Researcher: The target is a bacterial HTH deoR-type domain-containing protein: MIGKERRYEILNLIKSMKEPISGTELAKKFDVSRQVIVQDIALLRAENYDIFSTTRGYIYKATKFFSKVFPVCHSDNQIEDELNTIVDLGGIVDDVFVQHEIYGNLKAELGINSRRKVQELIKAIENGESTPLKNLTYGKHFHTVYSDSEEVLELIEKELKAKGYLR

The starting minibinder is: RYFDNADDYELVLYLDLDDEDDDSDEFPSNYELYFPKGYSPEAIPVLVLLAAAYFGGDPDKMLRVAREAYAEKLQ

Predicted starting complex, target first:
């Protein structure tokens, strides 16, 4: 199956599902690697198909989901408060990403929808070895946040701005 | 401006660090690396190490997974 035909079939499958479908399940169903699925999803998103990532997999805009990318900057000791602010207001932190002009862009999938998941991330950061390279972005990063309410996203923006985290 | 625009990228690598043993100590456990048209392959290990430094991941594991992902794209 050529790549364009496969991407269209993936889109149609995701659109037909009532539940999220994982990248692993897509890779198995289409007999390709996870790497190919990730590329296909990225290309579909670039063609403006509303495919959302969740901790359980991909969904197509099957209900009213709203998303907003928040450009943020803060110190490492403020990460917990930032993320808790978002989840307490009803946002889902889908990812974190940084843009590096020379090396490229890095996106990490988070799927954080609760304080418990925020704590899991904080613990992972505290257990890691840091190098001077963490200062290359000067704390600048982005979050993609989903909600079933546009008003929640507006409230999140207002709170992040009030706390000085929003750039 | 946002990196969901794949028209700006020649290579997208997915790093799956989630062990099937359910004992992953790394979180986040999945990364997408986006490289612009004309990228140098040498940028791959640099961006991986930046990710490890920023998010506290295991750099040796992440480099190994990245190398495997890139090798799949070269065939």
């Amino acid at each position: 199956m050529i790549g364009k035909e496969r991407r269209y079939e993936i889109l149609n499958l995701i659109k037909s599902m009532k539940e999220p479908i994982s990248g692993t399940e897509l890779a198995k169903k289409f007999d390709v690697s996870r790497q190919v699925i990730v590329q296909d999803i990225a290309l579909l998103r670039a063609e403006n198909y509303d495919i959302f990532s969740t901790t359980r997999g991909y969904i197509y805009k099957a209900t009213k989901f709203f998303s907003k990318v928040f450009p943020v900057c803060h110190s490492d000791n403020q990460i917990e408060d930032e993320l808790n602010t978002i989840v307490d207001l009803g946002g889902i932190v889908d990812d974190v990403f940084v843009q590096h002009e020379i090396y490229g862009n890095l996106k990490a999938e988070l799927g954080i929808n609760s304080r418990r998941k925020v704590q899991e991330l904080i613990k992972a950061i505290e257990n890691g070895e840091s190098t001077p390279l963490k200062n290359l972005t000067y704390g600048k990063h982005f979050h993609t946040v989903y909600s079933d309410s546009e008003e929640v996203l507006e409230l999140i923006e207002k709170e992040l701005k009030a706390k000085g985290y929003l750039r | 401006r946002y990196f969901d625009n794949a028209d700006d990228y020649e290579l997208v690598l997915y790093l799956d660090l989630d062990d099937e043993d359910d004992d992953s100590d790394e979180f986040p456990s999945n990364y997408e690396l986006y490289f612009p048209k004309g990228y140098s392959p040498e940028a791959i290990p640099v961006l991986v190490l930046l990710a490890a430094a920023y998010f506290g991941g295991d750099p040796d594991k992440m480099l190994r997974v990245a190398r495997e992902a890139y090798a799949e794209k070269l065939q």

Modeller: Every structure and binding outcome here comes from computation rather than experiment.

Researcher: Assess whether the binder mutations E32T and L50K damage predicted binding.

Modeller: They do; predicted binding suffers. E32 pairs its backbone with target K107, while L50 rests against target L136. Threonine removes a like-charge encounter with target E109, but lysine puts a charge at a hydrophobic contact, which may cost more. The candidate has no reliable pose to confirm that.

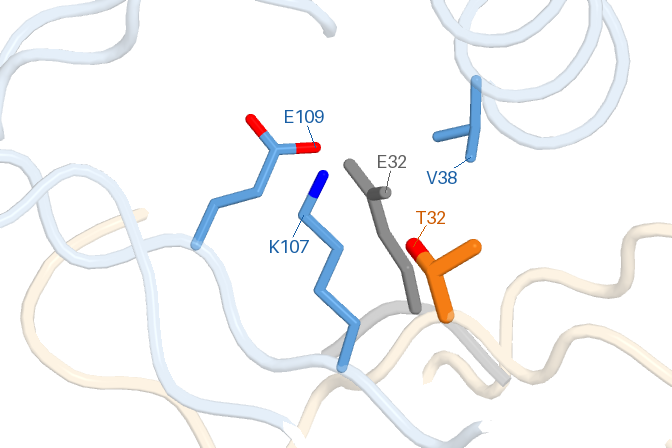
E32T is shown near target V38, K107 and E109, with the old side chain gray, the new one orange and target residues blue. These views use one predicted model apiece and draw its polar contacts as dashes; only those that persist from model to model count as bonds in the text.

Researcher: How would Y2M with P28W change the modelled interaction?

Modeller: It would weaken it greatly, leaving the binder's placement uncertain. Y2 lies against target V69 and F97, and P28 against target A108, L110 and L121. Losing the tyrosine ring or forcing tryptophan into proline's small space could each be responsible.

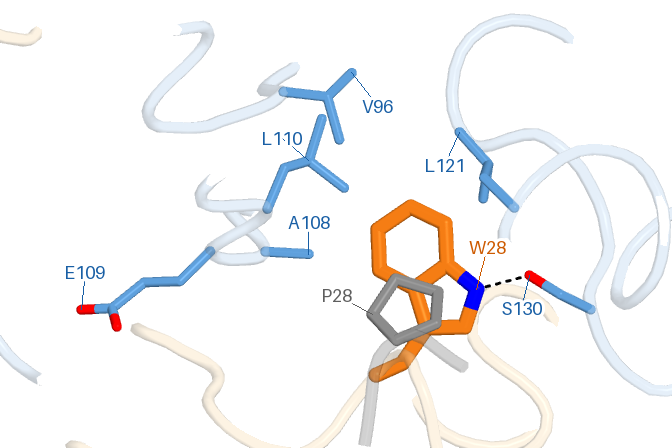
P28W is shown near target A108, L110 and L121.

Researcher: Is predicted binding better after N30H and A53P, or not?

Modeller: Not. It's far worse, with no dependable pose. N30, on the binder's second strand, makes a backbone hydrogen bond with target E109. A53 only grazes the target, but it sits in the first helix, which proline could distort.

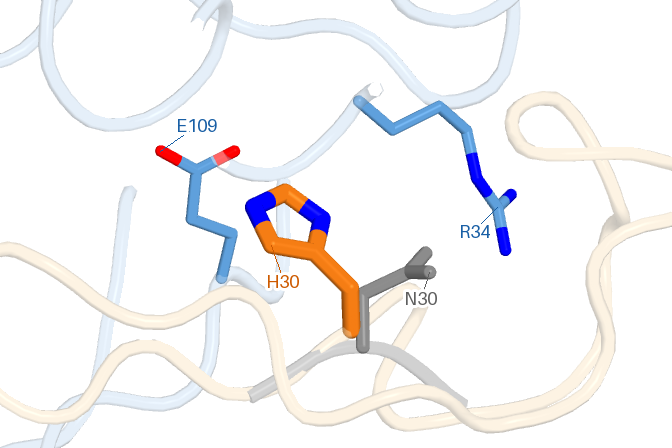
N30H is shown near target R34 and E109.

Researcher: If D4W, Y34L and G56S went in, would the modelled complex be more or less stable?

Modeller: Much less stable. Tryptophan cannot keep D4's salt bridge to target K107, and leucine replaces a ring lying against target N105 and K107. G56 is a peripheral loop residue. Without a trustworthy pose, the blame can't be divided.

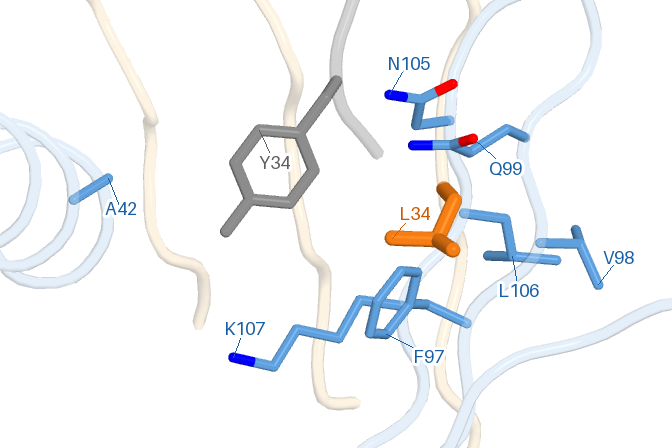
Y34L, overlaid on the earlier design's pose, is shown near target N105 and K107.

Researcher: Assume A6L and D25E were introduced. Is binding predicted to drop?

Modeller: No, it's predicted to rise, and this becomes the working design. Leucine keeps alanine's contact with target L43 and plausibly covers it better. D25 skims target A124, whereas E25 has no lasting contact. Binder F55 also shifts from target L106 to L121. Neither mutation is tested alone.

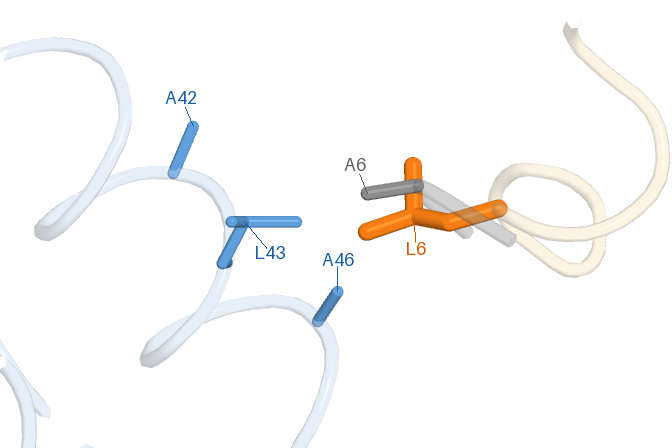
A6L is shown near target A42, L43 and A46.

Researcher: What's the predicted effect of F55T and V65E on binding?

Modeller: Strongly negative, with no convincing pose. F55 reaches from the first helix to target V96, A108 and L121, a hydrophobic patch that small, polar threonine would probably leave unfilled. V65 has no persistent target contact, though a charge there might disturb the binder's fold.

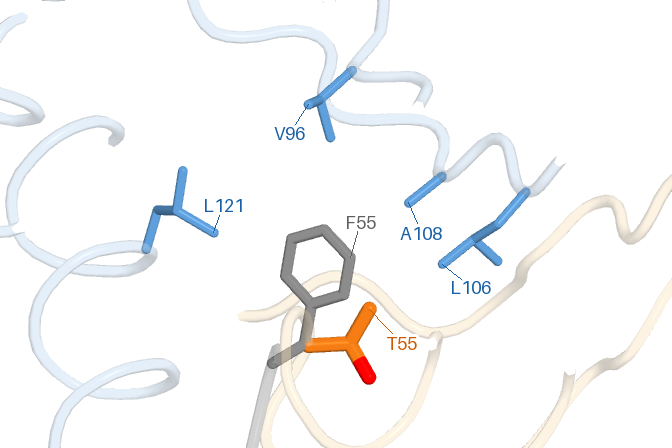
F55T, overlaid on the earlier design's pose, is shown near target V96, A108 and L121.

Researcher: Assess whether L47I, E72W and K73Y damage predicted binding.

Modeller: They do, severely, and the pose becomes uncertain. L47 fits against target Y103 and G104, where isoleucine's different branching may not suit. On the second helix, E72 and K73 hydrogen-bond to target S33 and Q39, respectively, and bulky aromatics may disrupt those bonds.

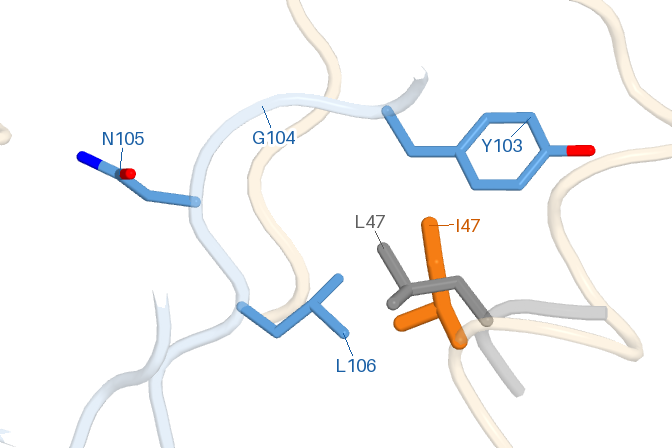
L47I is shown near target Y103, G104 and L106.

Researcher: How would R1L, Y14S and F55R change the modelled interaction?

Modeller: They would weaken it sharply. R1 has no consistent target contact, but Y14, on the first strand, covers target V38, Q39 and A42. Serine gives up that ring, while arginine brings charge to F55's hydrophobic patch. Either could explain why no clear pose emerges.

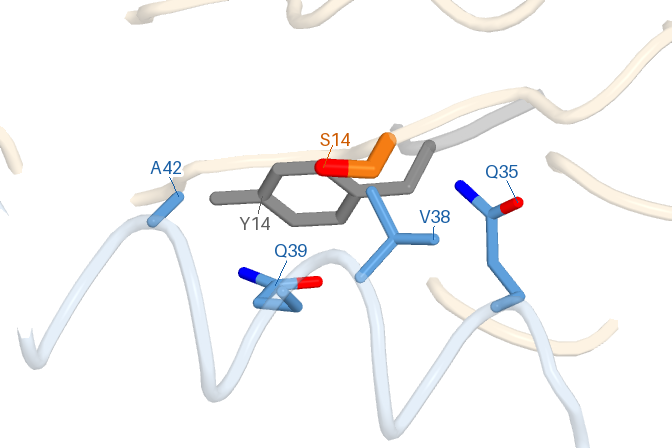
Y14S is shown near target Q35, V38, Q39 and A42.

Researcher: Is predicted binding better after F3M, E20R and L50I, or not?

Modeller: Not. It's worse. Methionine keeps F3's contact with target F97 but loses N105, and isoleucine keeps L50's contact with target L136 but loses L133. Position 20 loses its faint contacts. Binder Y2 and F55 also leave target V69 and L121, respectively, so thinner packing is a plausible cause.

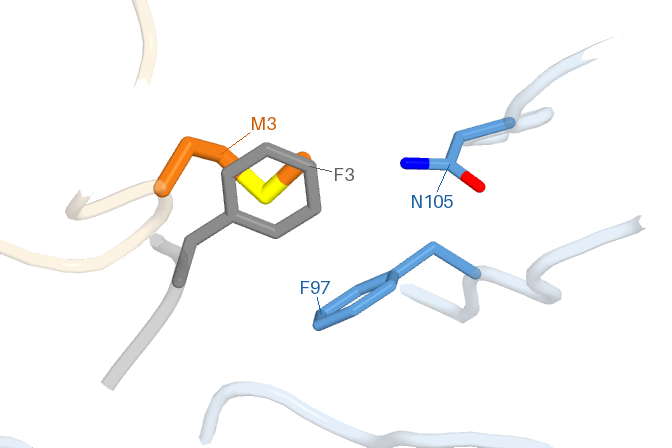
F3M is shown near target F97 and N105.

Researcher: If L33F and V46I went in, would the modelled complex be more or less stable?

Modeller: More stable, so both join the working design. Position 33, on the second strand, still meets target L106, and position 46, on the first helix, still meets target Y103. Larger hydrophobic side chains may fill those spaces better. The contacts alone don't explain the gain, since binder Y2 loses target V69 and binder Y31 loses target L106.

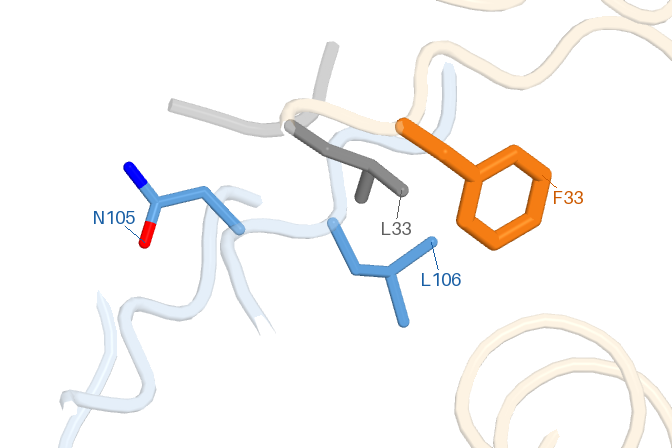
L33F is shown near target N105 and L106.

Researcher: Assume Y14L and F33H were introduced. Is binding predicted to drop?

Modeller: Yes, it's predicted to drop steeply, with no reliable pose. Leucine removes the ring lying against target R34 and V38. Histidine keeps a ring at position 33, but its polarity probably suits target L106 poorly.

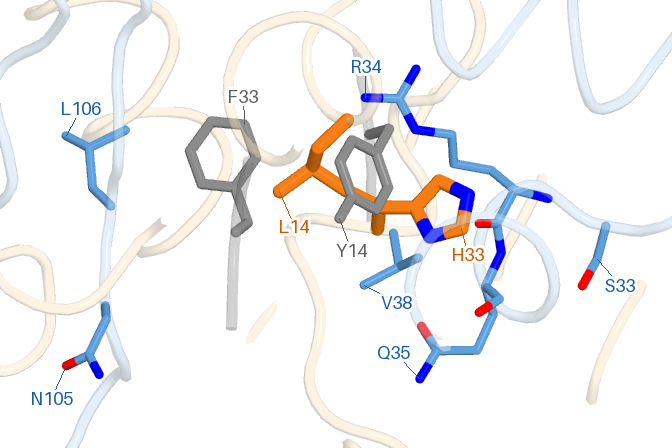
Y14L and F33H, overlaid on the earlier design's pose, are shown near target R34, V38 and L106.

Researcher: What's the predicted effect of F3Y, F35Y and L50E on binding?

Modeller: Very negative, and the placement is unresolved. In the working design F3 has no stable contact, F35 just brushes target Y103, and L50 just brushes target L133. Such light contacts explain little, though two added hydroxyls and a charge could be costly to bury.

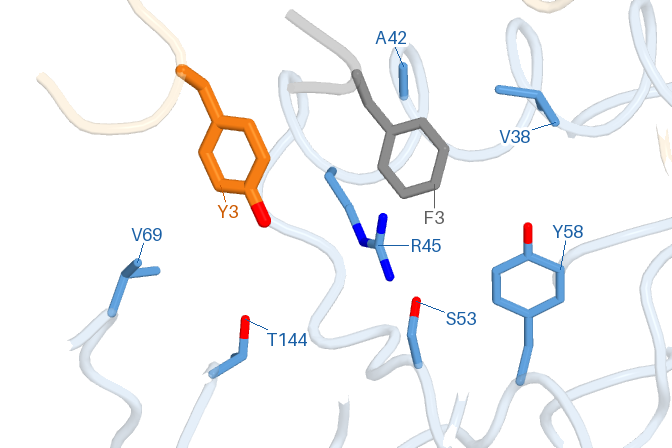
F3Y, overlaid on the earlier design's pose, is shown near target A42, R45, Y58 and V69.

Researcher: Assess whether N30G and F33L damage predicted binding.

Modeller: They do, badly, leaving no credible pose. F33L restores a leucine that earlier designs tolerate against target L106, so suspicion leans toward glycine. Its flexibility could loosen the strand where N30 pairs with target E109.

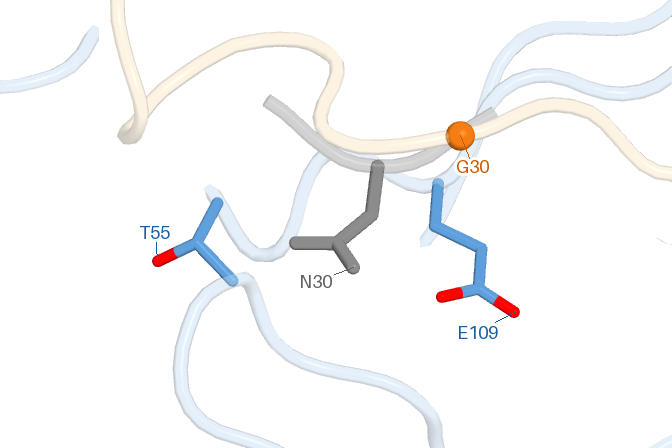
N30G is shown near target T55 and E109.

Researcher: How would L6F, N30V and Y54L change the modelled interaction?

Modeller: They would strengthen it, and all three enter the working design. L6 by now only grazes target Q39, whereas phenylalanine reaches target L43 and A46. Valine, which favors strands, keeps the backbone bond to target E109 and adds contact with target V38. Position 54 trades target I125 for T137.

Elsewhere, binder D16, L50 and A53 gain contacts with target Q35, T137 and K134, respectively, while binder Y34 and F55 lose some packing. No single mutation can take the credit.

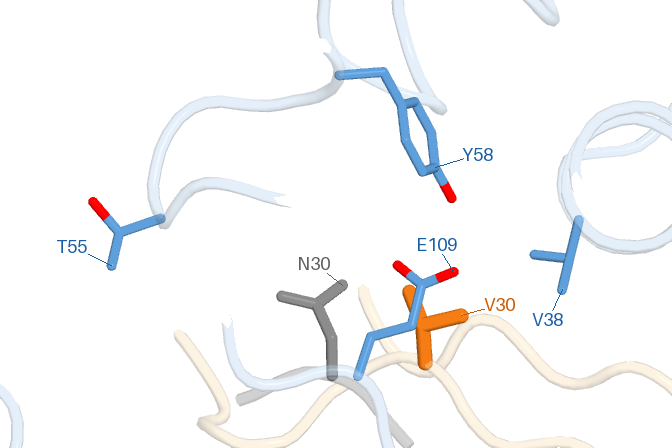
N30V is shown near target V38 and E109.

Researcher: Is predicted binding better after Y14F and E68R, or not?

Modeller: Not better; about unchanged, so the working design stays. Phenylalanine covers target V38, Q39 and A42 as tyrosine does, suggesting the hydroxyl is dispensable. Position 68 goes from no regular contact to skimming target Q35. Binder F6 gains target A42, but the hydrogen bonds from binder D16 and E72 and one L50 contact disappear.

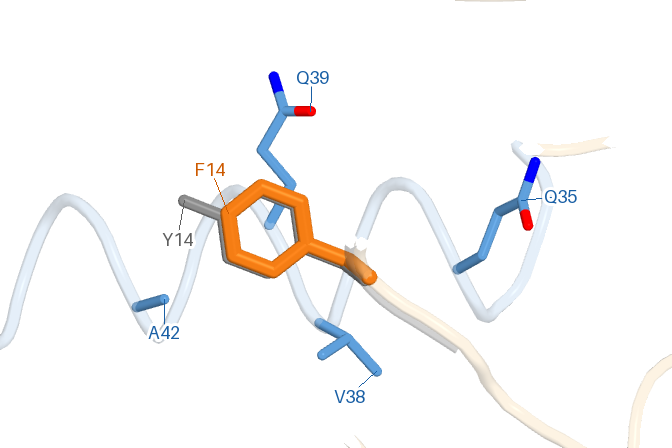
Y14F is shown near target Q35, V38, Q39 and A42.

Researcher: If Y14W, L50H and A69Y went in, would the modelled complex be more or less stable?

Modeller: Far less stable, with no dependable pose. Tryptophan may be too large for Y14's site, and tyrosine may crowd target Q35, which A69 hardly reaches. Histidine also brings polarity to where L50 meets target L106, L133 and T137.

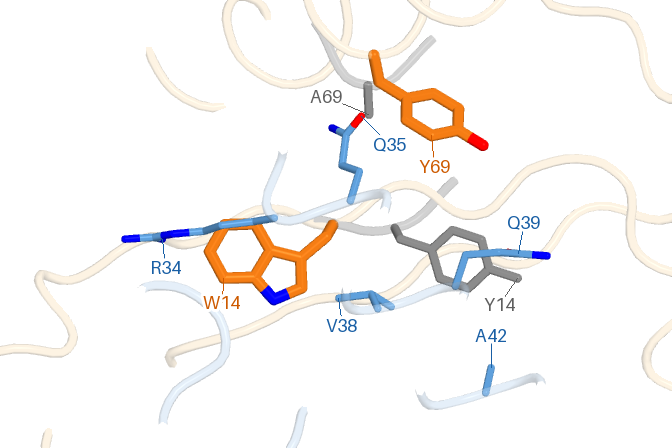
Y14W and A69Y are shown near target Q35, V38, Q39 and A42.

Researcher: Which design is best overall?

Modeller: The one carrying A6F, D25E, N30V, L33F, V46I and Y54L. It has a confidently modelled interface and is predicted to bind far better than the start: RYFDNFDDYELVLYLDLDDEDDDSEEFPSVYEFYFPKGYSPEAIPILVLLAAALFGGDPDKMLRVAREAYAEKLQ

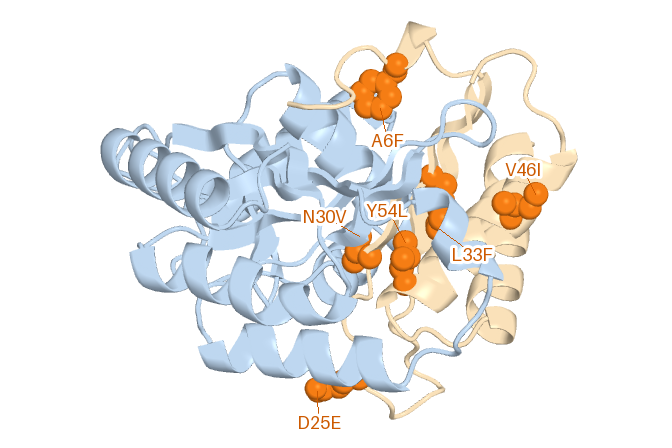
The final complex is shown with the target pale blue, the binder pale orange and side chains that differ from the start as orange spheres.

Researcher: What does this target want from a binder?

Modeller: The predictions favor a strand whose positions 30, 32 and 34 pair through the backbone with target E109, K107 and N105, with valine suiting position 30. Around it they favor hydrophobic packing: binder F33 and L50 on target L106, I46 and L47 on target Y103, F55 on target V96 and A108, and F27 and P28 on target L110 and L121.

They also favor aromatics at binder positions 2 and 3 against target F97, phenylalanine at 6 against target L43, and tyrosine or phenylalanine at 14 against target V38 and A42.

They disfavor polar or charged side chains at 33, 50 and 55, resizing the ring at 14, glycine in the pairing strand and proline in the first helix. Those warnings are inferences, since every candidate combines mutations.